# Residue replacements in a nanobody designed against a YbjN domain-containing protein

The starting design is a nanobody (VHH) that rests all three of its CDR loops on a largely β-strand surface of a YbjN domain-containing protein from a Bacteroidales bacterium. All structures and outcomes here are computed predictions, and no binding has been measured.

Target sequence: MQNIQVYYDMFENVIRSFGVDPVSCRGEQEGQWNLQKGSAPVWVDIYTVEDGTYGYIQIMSPIYELPEGNKEQILTEALEINHKLFGCGITKFNNWLYIKGIRELEDLSDKEITAMVNRVGNYADQYDDHFKNKFSLQGGGRM

Starting design: DVQLQASGGGSVQAGGSLRLSCVASQNGLSIFMWGWYRQVPGSQRERVALIVRKDADYAGSVEGRFTISRDNAKNSIYLQMNNLKPEDSAVYYCRALGRSDYWGQGTQVTVSS

A model of the two together, with the target as the first chain:
Amino acid sequence: MQNIQVYYDMFENVIRSFGVDPVSCRGEQEGQWNLQKGSAPVWVDIYTVEDGTYGYIQIMSPIYELPEGNKEQILTEALEINHKLFGCGITKFNNWLYIKGIRELEDLSDKEITAMVNRVGNYADQYDDHFKNKFSLQGGGRM
Amino acid sequence: DVQLQASGGGSVQAGGSLRLSCVASQNGLSIFMWGWYRQVPGSQRERVALIVRKDADYAGSVEGRFTISRDNAKNSIYLQMNNLKPEDSAVYYCRALGRSDYWGQGTQVTVSS
């Protein structure tokens, strides 16, 4: 695996090609970027684990907060949707559903970065609306 | 480190009004949900009002009386509380959810009959 700075630079070159200033998108910590698709945040993380042995790029967007009721029905539908998704999935973390894509840094290309960002952004926009419309606004959370 | 500073609590007679404020110490945090929650001793913290992306949502017990609002330039949210009732007495906490889950320290609201 190359030095992680090579992958940071690769990613920032990709987002410059979107017409976005990378400095304006950097998150709180090194290797983080915060992009936007409409009202949806798109979070990018480039990081290593096992003391630098393995490296990953992860792209996530929150889509829906799980309500007190209907959790089983909503989670079942999320799993069924996952069967249809390309290169990412719906995951649950901290009572929220996310679109999440993740892959190794090894042999990562600018085309793959572009594809991942667009895919997560497009699915996030689509499935935010889907869950809101089907299961009511914010999943019918406590009022 | 990001900090949320809640303020604006106090004592008021029933029927009165208060405005709570919550200021984040940093901007650019990619916050997608802002909220106000409240807690009375011995009870679980309950949701009062949220802004999720562009949409506001309210607990039924406060709908029509409370208004949540957001000022991105000041990195702040507010809760305007009108026609206050004794049952609104609680510690009010603001919350900001982005990559991390941030909570304010709370501000006490006391409504006397």
């Amino acid at each position: 695996m190359q030095n992680i700075q090579v992958y940071y630079d690769m990613f920032e070159n990709v987002i410059r090609s979107f017409g976005v200033d990378p400095v304006s998108c950097r998150g709180e910590q090194e290797g983080q970027w915060n992009l936007q698709k409409g009202s949806a945040p798109v979070w990018v993380d480039i990081y290593t684990v096992e003391d630098g042995t393995y490296g990953y790029i992860q792209i996530m967007s929150p889509i829906y907060e799980l309500p007190e009721g209907n959790k089983e029905q909503i989670l079942t539908e999320a799993l069924e949707i996952n069967h249809k998704l390309f290169g990412c999935g719906i995951t649950k973390f901290n009572n929220w559903l996310y679109i999440k894509g993740i892959r190794e840094l090894e042999d990562l290309s600018d085309k793959e970065i572009t594809a991942m960002v667009n895919r997560v952004g497009n699915y996030a926009d689509q499935y935010d609306d889907h869950f809101k419309n089907k299961f009511s606004l914010q999943g019918g959370g406590r009022m | 480190d990001v900090q949320l500073q809640a303020s604006g609590g106090g004592s008021v007679q029933a029927g009165g009004s208060l405005r709570l404020s919550c200021v984040a110490s940093q901007n650019g945090l990619s916050i997608f949900m802002w909220g106000w929650y409240r807690q009375v001793p011995g009870s679980q913290r309950e949701r009062v009002a949220l802004i999720v992306r562009k949409d506001a949502d309210y607990a039924g017990s406060v709908e029509g009386r409370f208004t949540i609002s957001r000022d991105n330039a000041k990195n702040s949210i507010y809760l305007q509380m009108n026609n206050l009732k004794p049952e609104d007495s609680a510690v009010y906490y603001c919350r900001a959810l982005g990559r991390s889950d941030y909570w304010g320290q709370g501000t006490q609201v006391t409504v006397s009959s």

Numbering is sequential along each chain, not by an antibody scheme. Binder Phe32 and Leu97 meet a hydrophobic patch around target Trp96. Binder Arg47, Arg53, Asp55 and Arg99 form salt bridges with target Glu65, Asp128, Lys132 and Asp45, respectively. Each variant is compared with the parent sequence, the best design up to that point.

(1) Glutamine 26 to leucine is combined with arginine 53 to proline. Gln26 in CDR1 grazes target Glu28, while Arg53 in CDR2 lies against target Ser39, Ala40 and Asp128 and hydrogen-bonds to the Pro62 backbone. Predicted binding is weaker, and no reliable pose emerges. Proline can supply neither the charge nor the hydrogen bond, a plausible cause, although the two replacements are not separated.

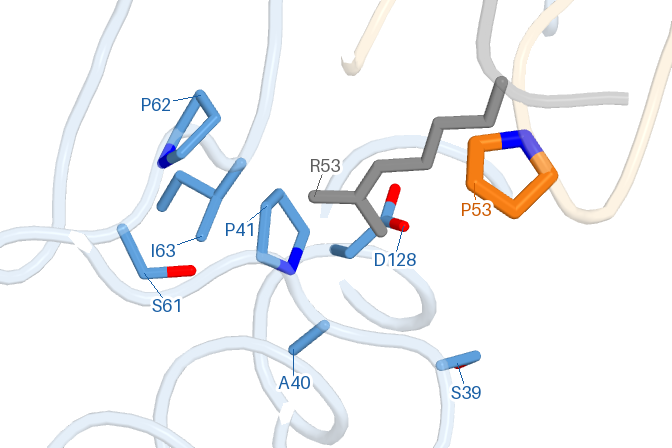
Arginine 53 to proline, with the old side chain gray, the new one orange and target residues, including Ser39, Pro62 and Asp128, blue. Each close-up shows one of several predicted models, with close polar atoms joined by dashes; a bond that most other predictions lack is treated as absent in the text.

(2) Aspartate 57 to threonine alters a CDR2 residue with no steady target contact. Predicted binding is stronger, and this variant becomes the parent sequence. Thr57 packs against target Leu137 and Gln138, so a neutral side chain bearing a methyl group probably suits the target's C-terminal loop better than a carboxylate.

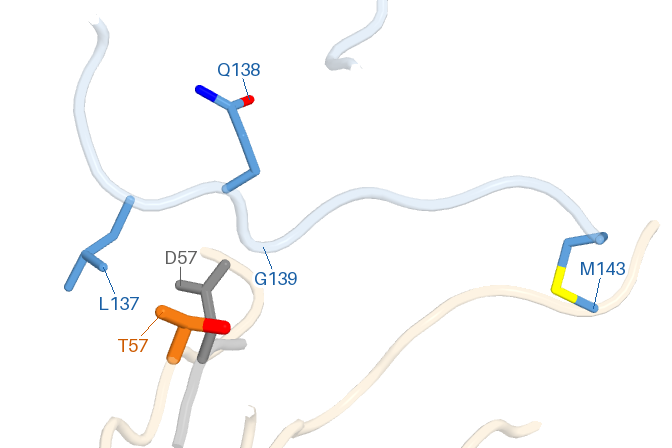
Aspartate 57 to threonine, beside target Leu137 and Gln138.

(3) Serine 30 to aspartate accompanies arginine 53 to glutamate. Ser30 in CDR1 touches target Asn34 and hydrogen-bonds to Trp43; Arg53 pairs with target Asp128. The result is much weaker predicted binding, without a dependable pose. Repulsion between the new glutamate and target Asp128 is a likely contributor.

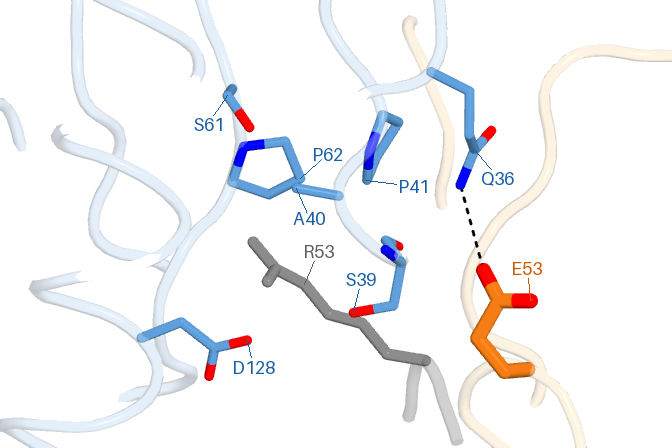
Arginine 53 to glutamate, near target Ser39, Pro62 and Asp128.

(4) Leucine 29 to serine and phenylalanine 32 to leucine both fall in CDR1. Leu29 contacts target Glu28, and Phe32 sits among target Pro41, Trp43, Pro62 and Trp96. Predicted binding weakens sharply. The pose shifts, Ser29 finds no steady partner, and neither Leu32 nor Ser30 of the binder packs against target Trp43. Leucine may be too small to replace the aromatic ring, though position 29 could share the cost.

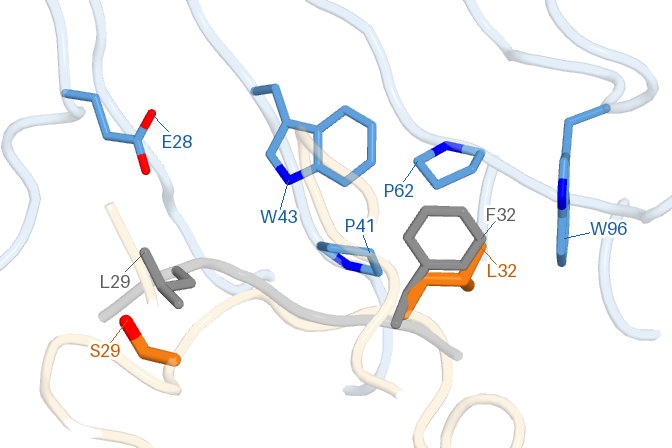
Phenylalanine 32 to leucine and leucine 29 to serine, with target Glu28, Trp43 and Trp96.

(5) Arginine 53 to tyrosine is paired with arginine 99 to lysine. Arg53 bridges to target Asp128. Arg99 in CDR3 bridges to target Asp45, lies along Gln32 and Trp43, and hydrogen-bonds to Asn34 and the backbones of Trp33 and Val44. Binding is predicted to be far weaker, and the nanobody cannot be placed with confidence. Both polar networks are probably disrupted.

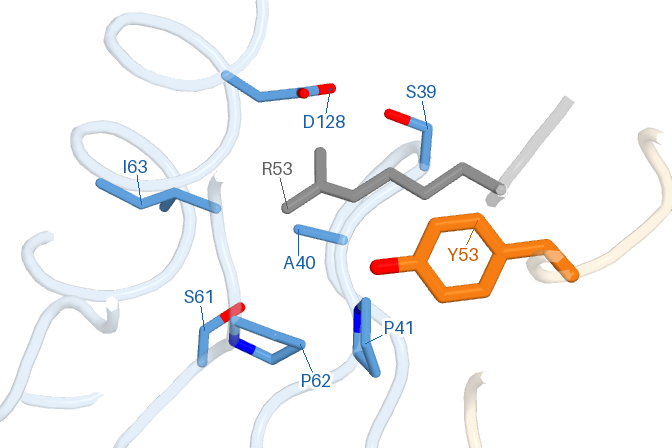
Arginine 53 to tyrosine, near target Ala40, Pro62 and Asp128.

(6) Arginine 53 to valine changes only the partner of target Asp128 and Pro62. Predicted binding is much weaker. In a shifted pose, Val53 touches target Gln36, Ser39 and Pro41, while binder Ser30 leaves target Asn34 and Trp43. New hydrophobic contacts with target Trp96 apparently cannot make up for the lost salt bridge and hydrogen bonds.

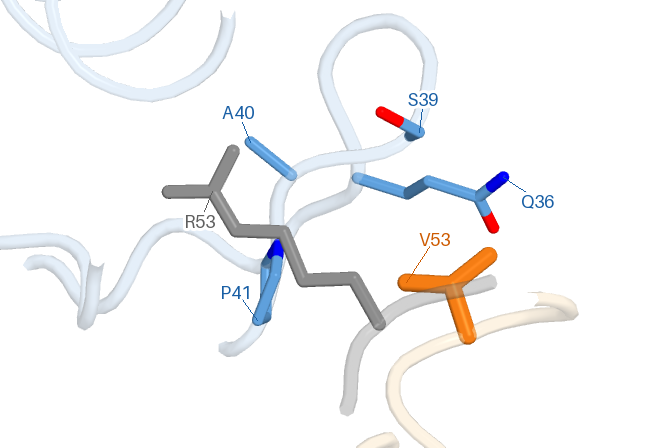
Arginine 53 to valine, with the old binder laid onto the new pose near target Gln36, Ser39 and Pro41.

(7) Leucine 29 to phenylalanine enlarges the side chain resting on target Glu28. This weakens predicted binding. Phe29 contacts target Asn34 instead, binder Ser30 loses its hydrogen bond to target Trp43, and binder Asp1 approaches the like-charged target Glu28. The ring may disturb how CDR1 sits.

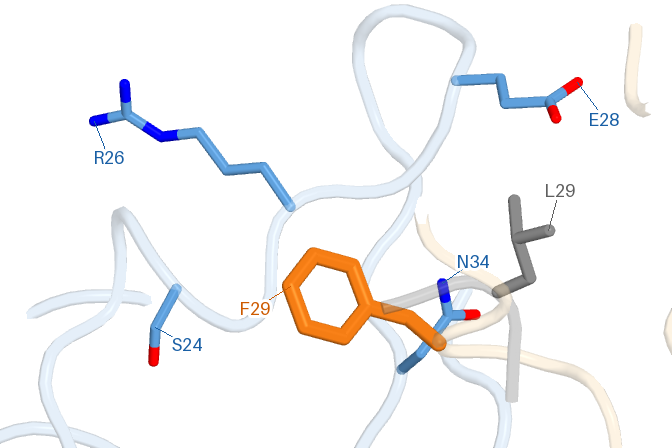
Leucine 29 to phenylalanine, beside target Glu28 and Asn34.

(8) Glycine 98 to tyrosine and arginine 99 to isoleucine alter CDR3, where Gly98 brushes target Trp43 and Arg99 pairs with target Asp45. Much weaker predicted binding follows, with no trustworthy pose. Isoleucine cannot reproduce arginine's polar bonds, and tyrosine may crowd the loop; either could be responsible.

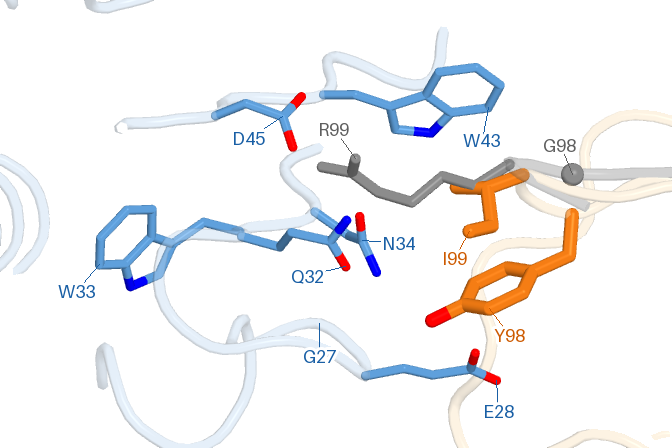
Arginine 99 to isoleucine and glycine 98 to tyrosine, laid onto the earlier pose near target Gln32, Trp43 and Asp45.

(9) Glutamine 26 to arginine comes with serine 30 to glycine. Gln26 skims target Glu28, and Ser30 contacts target Asn34 and Trp43. The pair gives stronger predicted binding and joins Thr57 in the parent sequence. Arg26 remains peripheral, while Gly30 hydrogen-bonds through its backbone to target Trp43. Binder Arg53 gains hydrogen bonds to target Ser39 and the Ala124 backbone, and Thr57 meets target Gly141. Glycine may let the loop settle closer, but neither replacement can be credited alone.

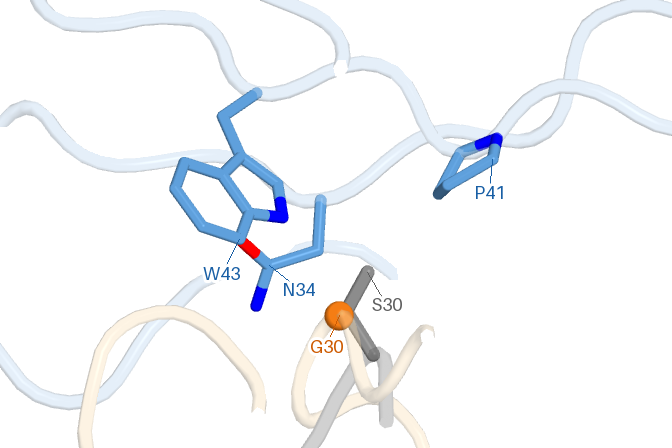
Serine 30 to glycine, beside target Asn34, Pro41 and Trp43.

(10) Arginine 99 to tyrosine and tyrosine 102 to lysine replace the CDR3 partners of target Asp45 and Glu28, respectively. Predicted binding is far weaker. Tyr99 keeps packing against target Gln32 and Trp43 and hydrogen-bonds to Asp45, while Lys102 forms a salt bridge with target Glu28. These contacts seem a poor exchange for arginine's salt bridge and bonds to the target backbone.

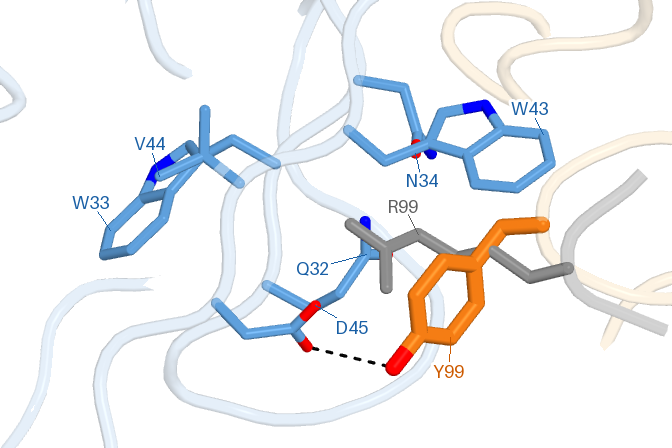
Arginine 99 to tyrosine, among target Gln32, Trp43 and Asp45.

(11) Arginine 26 to leucine is made alongside leucine 50 to serine. Arg26 scarcely reaches target Glu28, and Leu50 in CDR2 rests on target Met143. The variant has much weaker predicted binding. Neither new residue holds a contact, and the salt bridge from framework Arg47 to target Glu65 disappears. Lost hydrophobic packing at position 50 may loosen this edge, although its effect is not isolated.

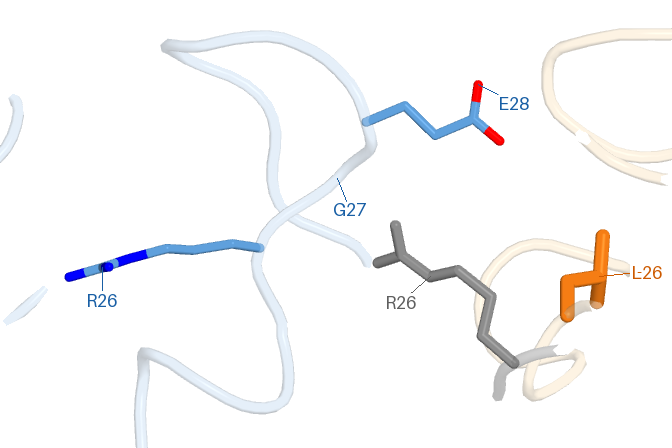
Binder arginine 26 to leucine, near target Arg26, Gly27 and Glu28.

(12) Arginine 99 to tryptophan is a single replacement of the residue bonded to target Trp33, Asn34, Val44 and Asp45. Predicted binding weakens greatly. Trp99 fills the same site and hydrogen-bonds to target Asn34, but lacks the salt bridge and backbone bonds. The site appears to need arginine's charge and multiple donors more than bulk.

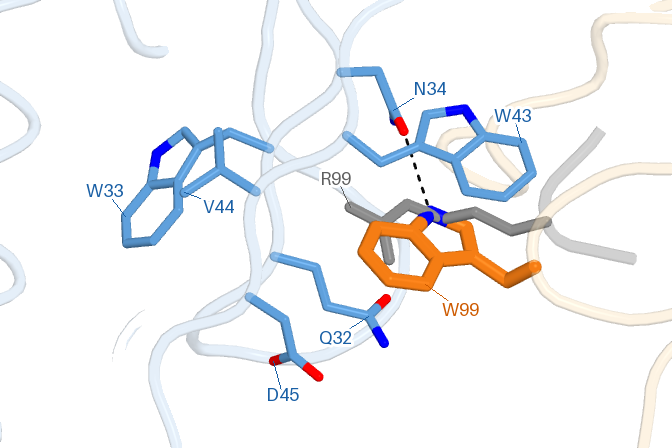
Arginine 99 to tryptophan, among target Asn34, Trp43 and Asp45.

(13) Arginine 53 to lysine is combined with threonine 57 to tyrosine. In the parent sequence, Arg53 bridges to target Asp125 and Asp128, and Thr57 touches target Gly141. Predicted binding is essentially unchanged, and the parent sequence is retained. Lys53 preserves the bonds to target Asp128 and the Pro62 backbone, while Tyr57 lies against target Met143. A long, positive side chain may suffice at position 53, unless tyrosine is offsetting a loss.

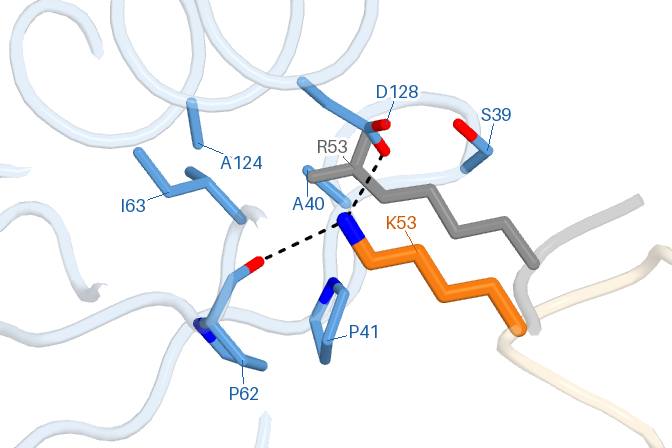
Arginine 53 to lysine, near target Pro62, Ala124 and Asp128.

(14) Tyrosine 58 to glycine removes a CDR2 ring that only lightly touches target Gly141, Arg142 and Met143. Binding is predicted to be much weaker. Gly58 has no steady contact, and binder Arg53 and Thr57 lose target Ala124 and Gly141, respectively. These contacts hardly explain so large an effect; the ring may support the shape of CDR2.

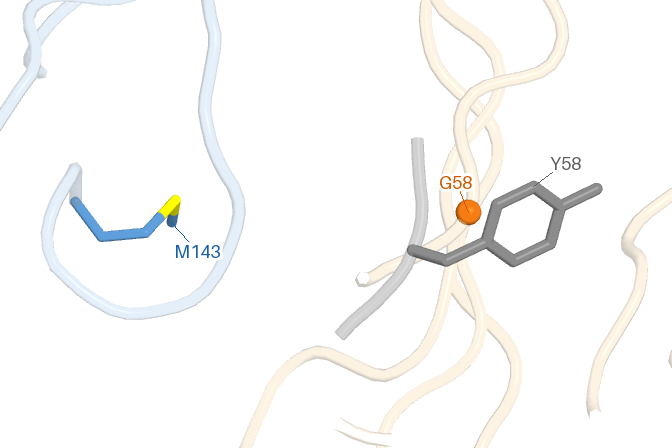
Tyrosine 58 to glycine, beside target Met143.

(15) Glycine 30 to lysine adds a side chain where the binder backbone bonds to target Trp43. Predicted binding becomes far weaker. The pose shifts, Lys30 merely grazes target Ser24 and Asn34, and the CDR1 backbone bonds to target Asn34 and Trp43 are lost. There is probably too little room for a long side chain.

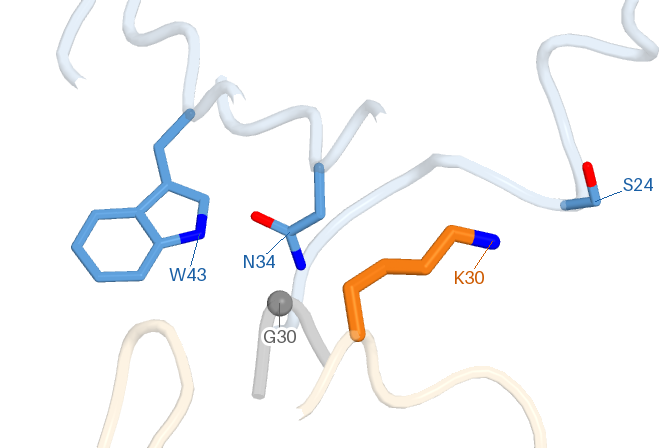
Glycine 30 to lysine, near target Ser24, Asn34 and Trp43.

The best design is variant 9, carrying glutamine 26 to arginine, serine 30 to glycine and aspartate 57 to threonine. Its predicted binding is much stronger than that of the starting design, and its interface is modelled with confidence.

Final design: DVQLQASGGGSVQAGGSLRLSCVASRNGLGIFMWGWYRQVPGSQRERVALIVRKDATYAGSVEGRFTISRDNAKNSIYLQMNNLKPEDSAVYYCRALGRSDYWGQGTQVTVSS

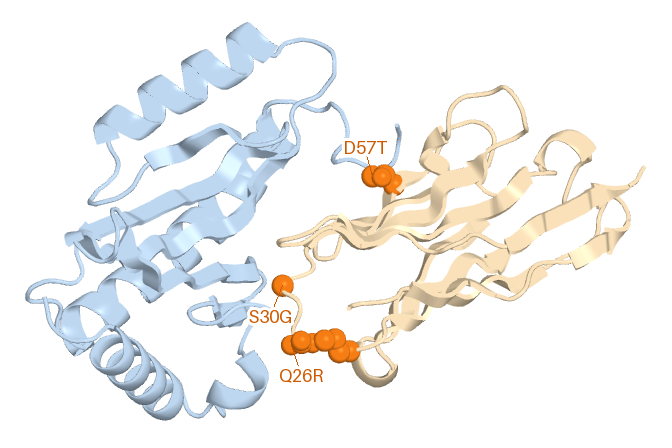
The final complex, with the target pale blue, the binder pale orange and side chains that differ from the start as orange spheres.

Against this target, the predictions favor two positive anchors on the binder: arginine at 99, facing target Asp45 and nearby backbone, and arginine or possibly lysine at 53, facing target Asp128. Between them, the aromatic Phe32 covers target Pro41, Trp43, Pro62 and Trp96. The predictions also favor a very small residue at binder position 30, threonine over aspartate at 57, and retention of Leu29, Tyr58 and probably Leu50. They disfavor neutral or acidic replacements at the anchors, added bulk at 29 or 30, and glycine at 58.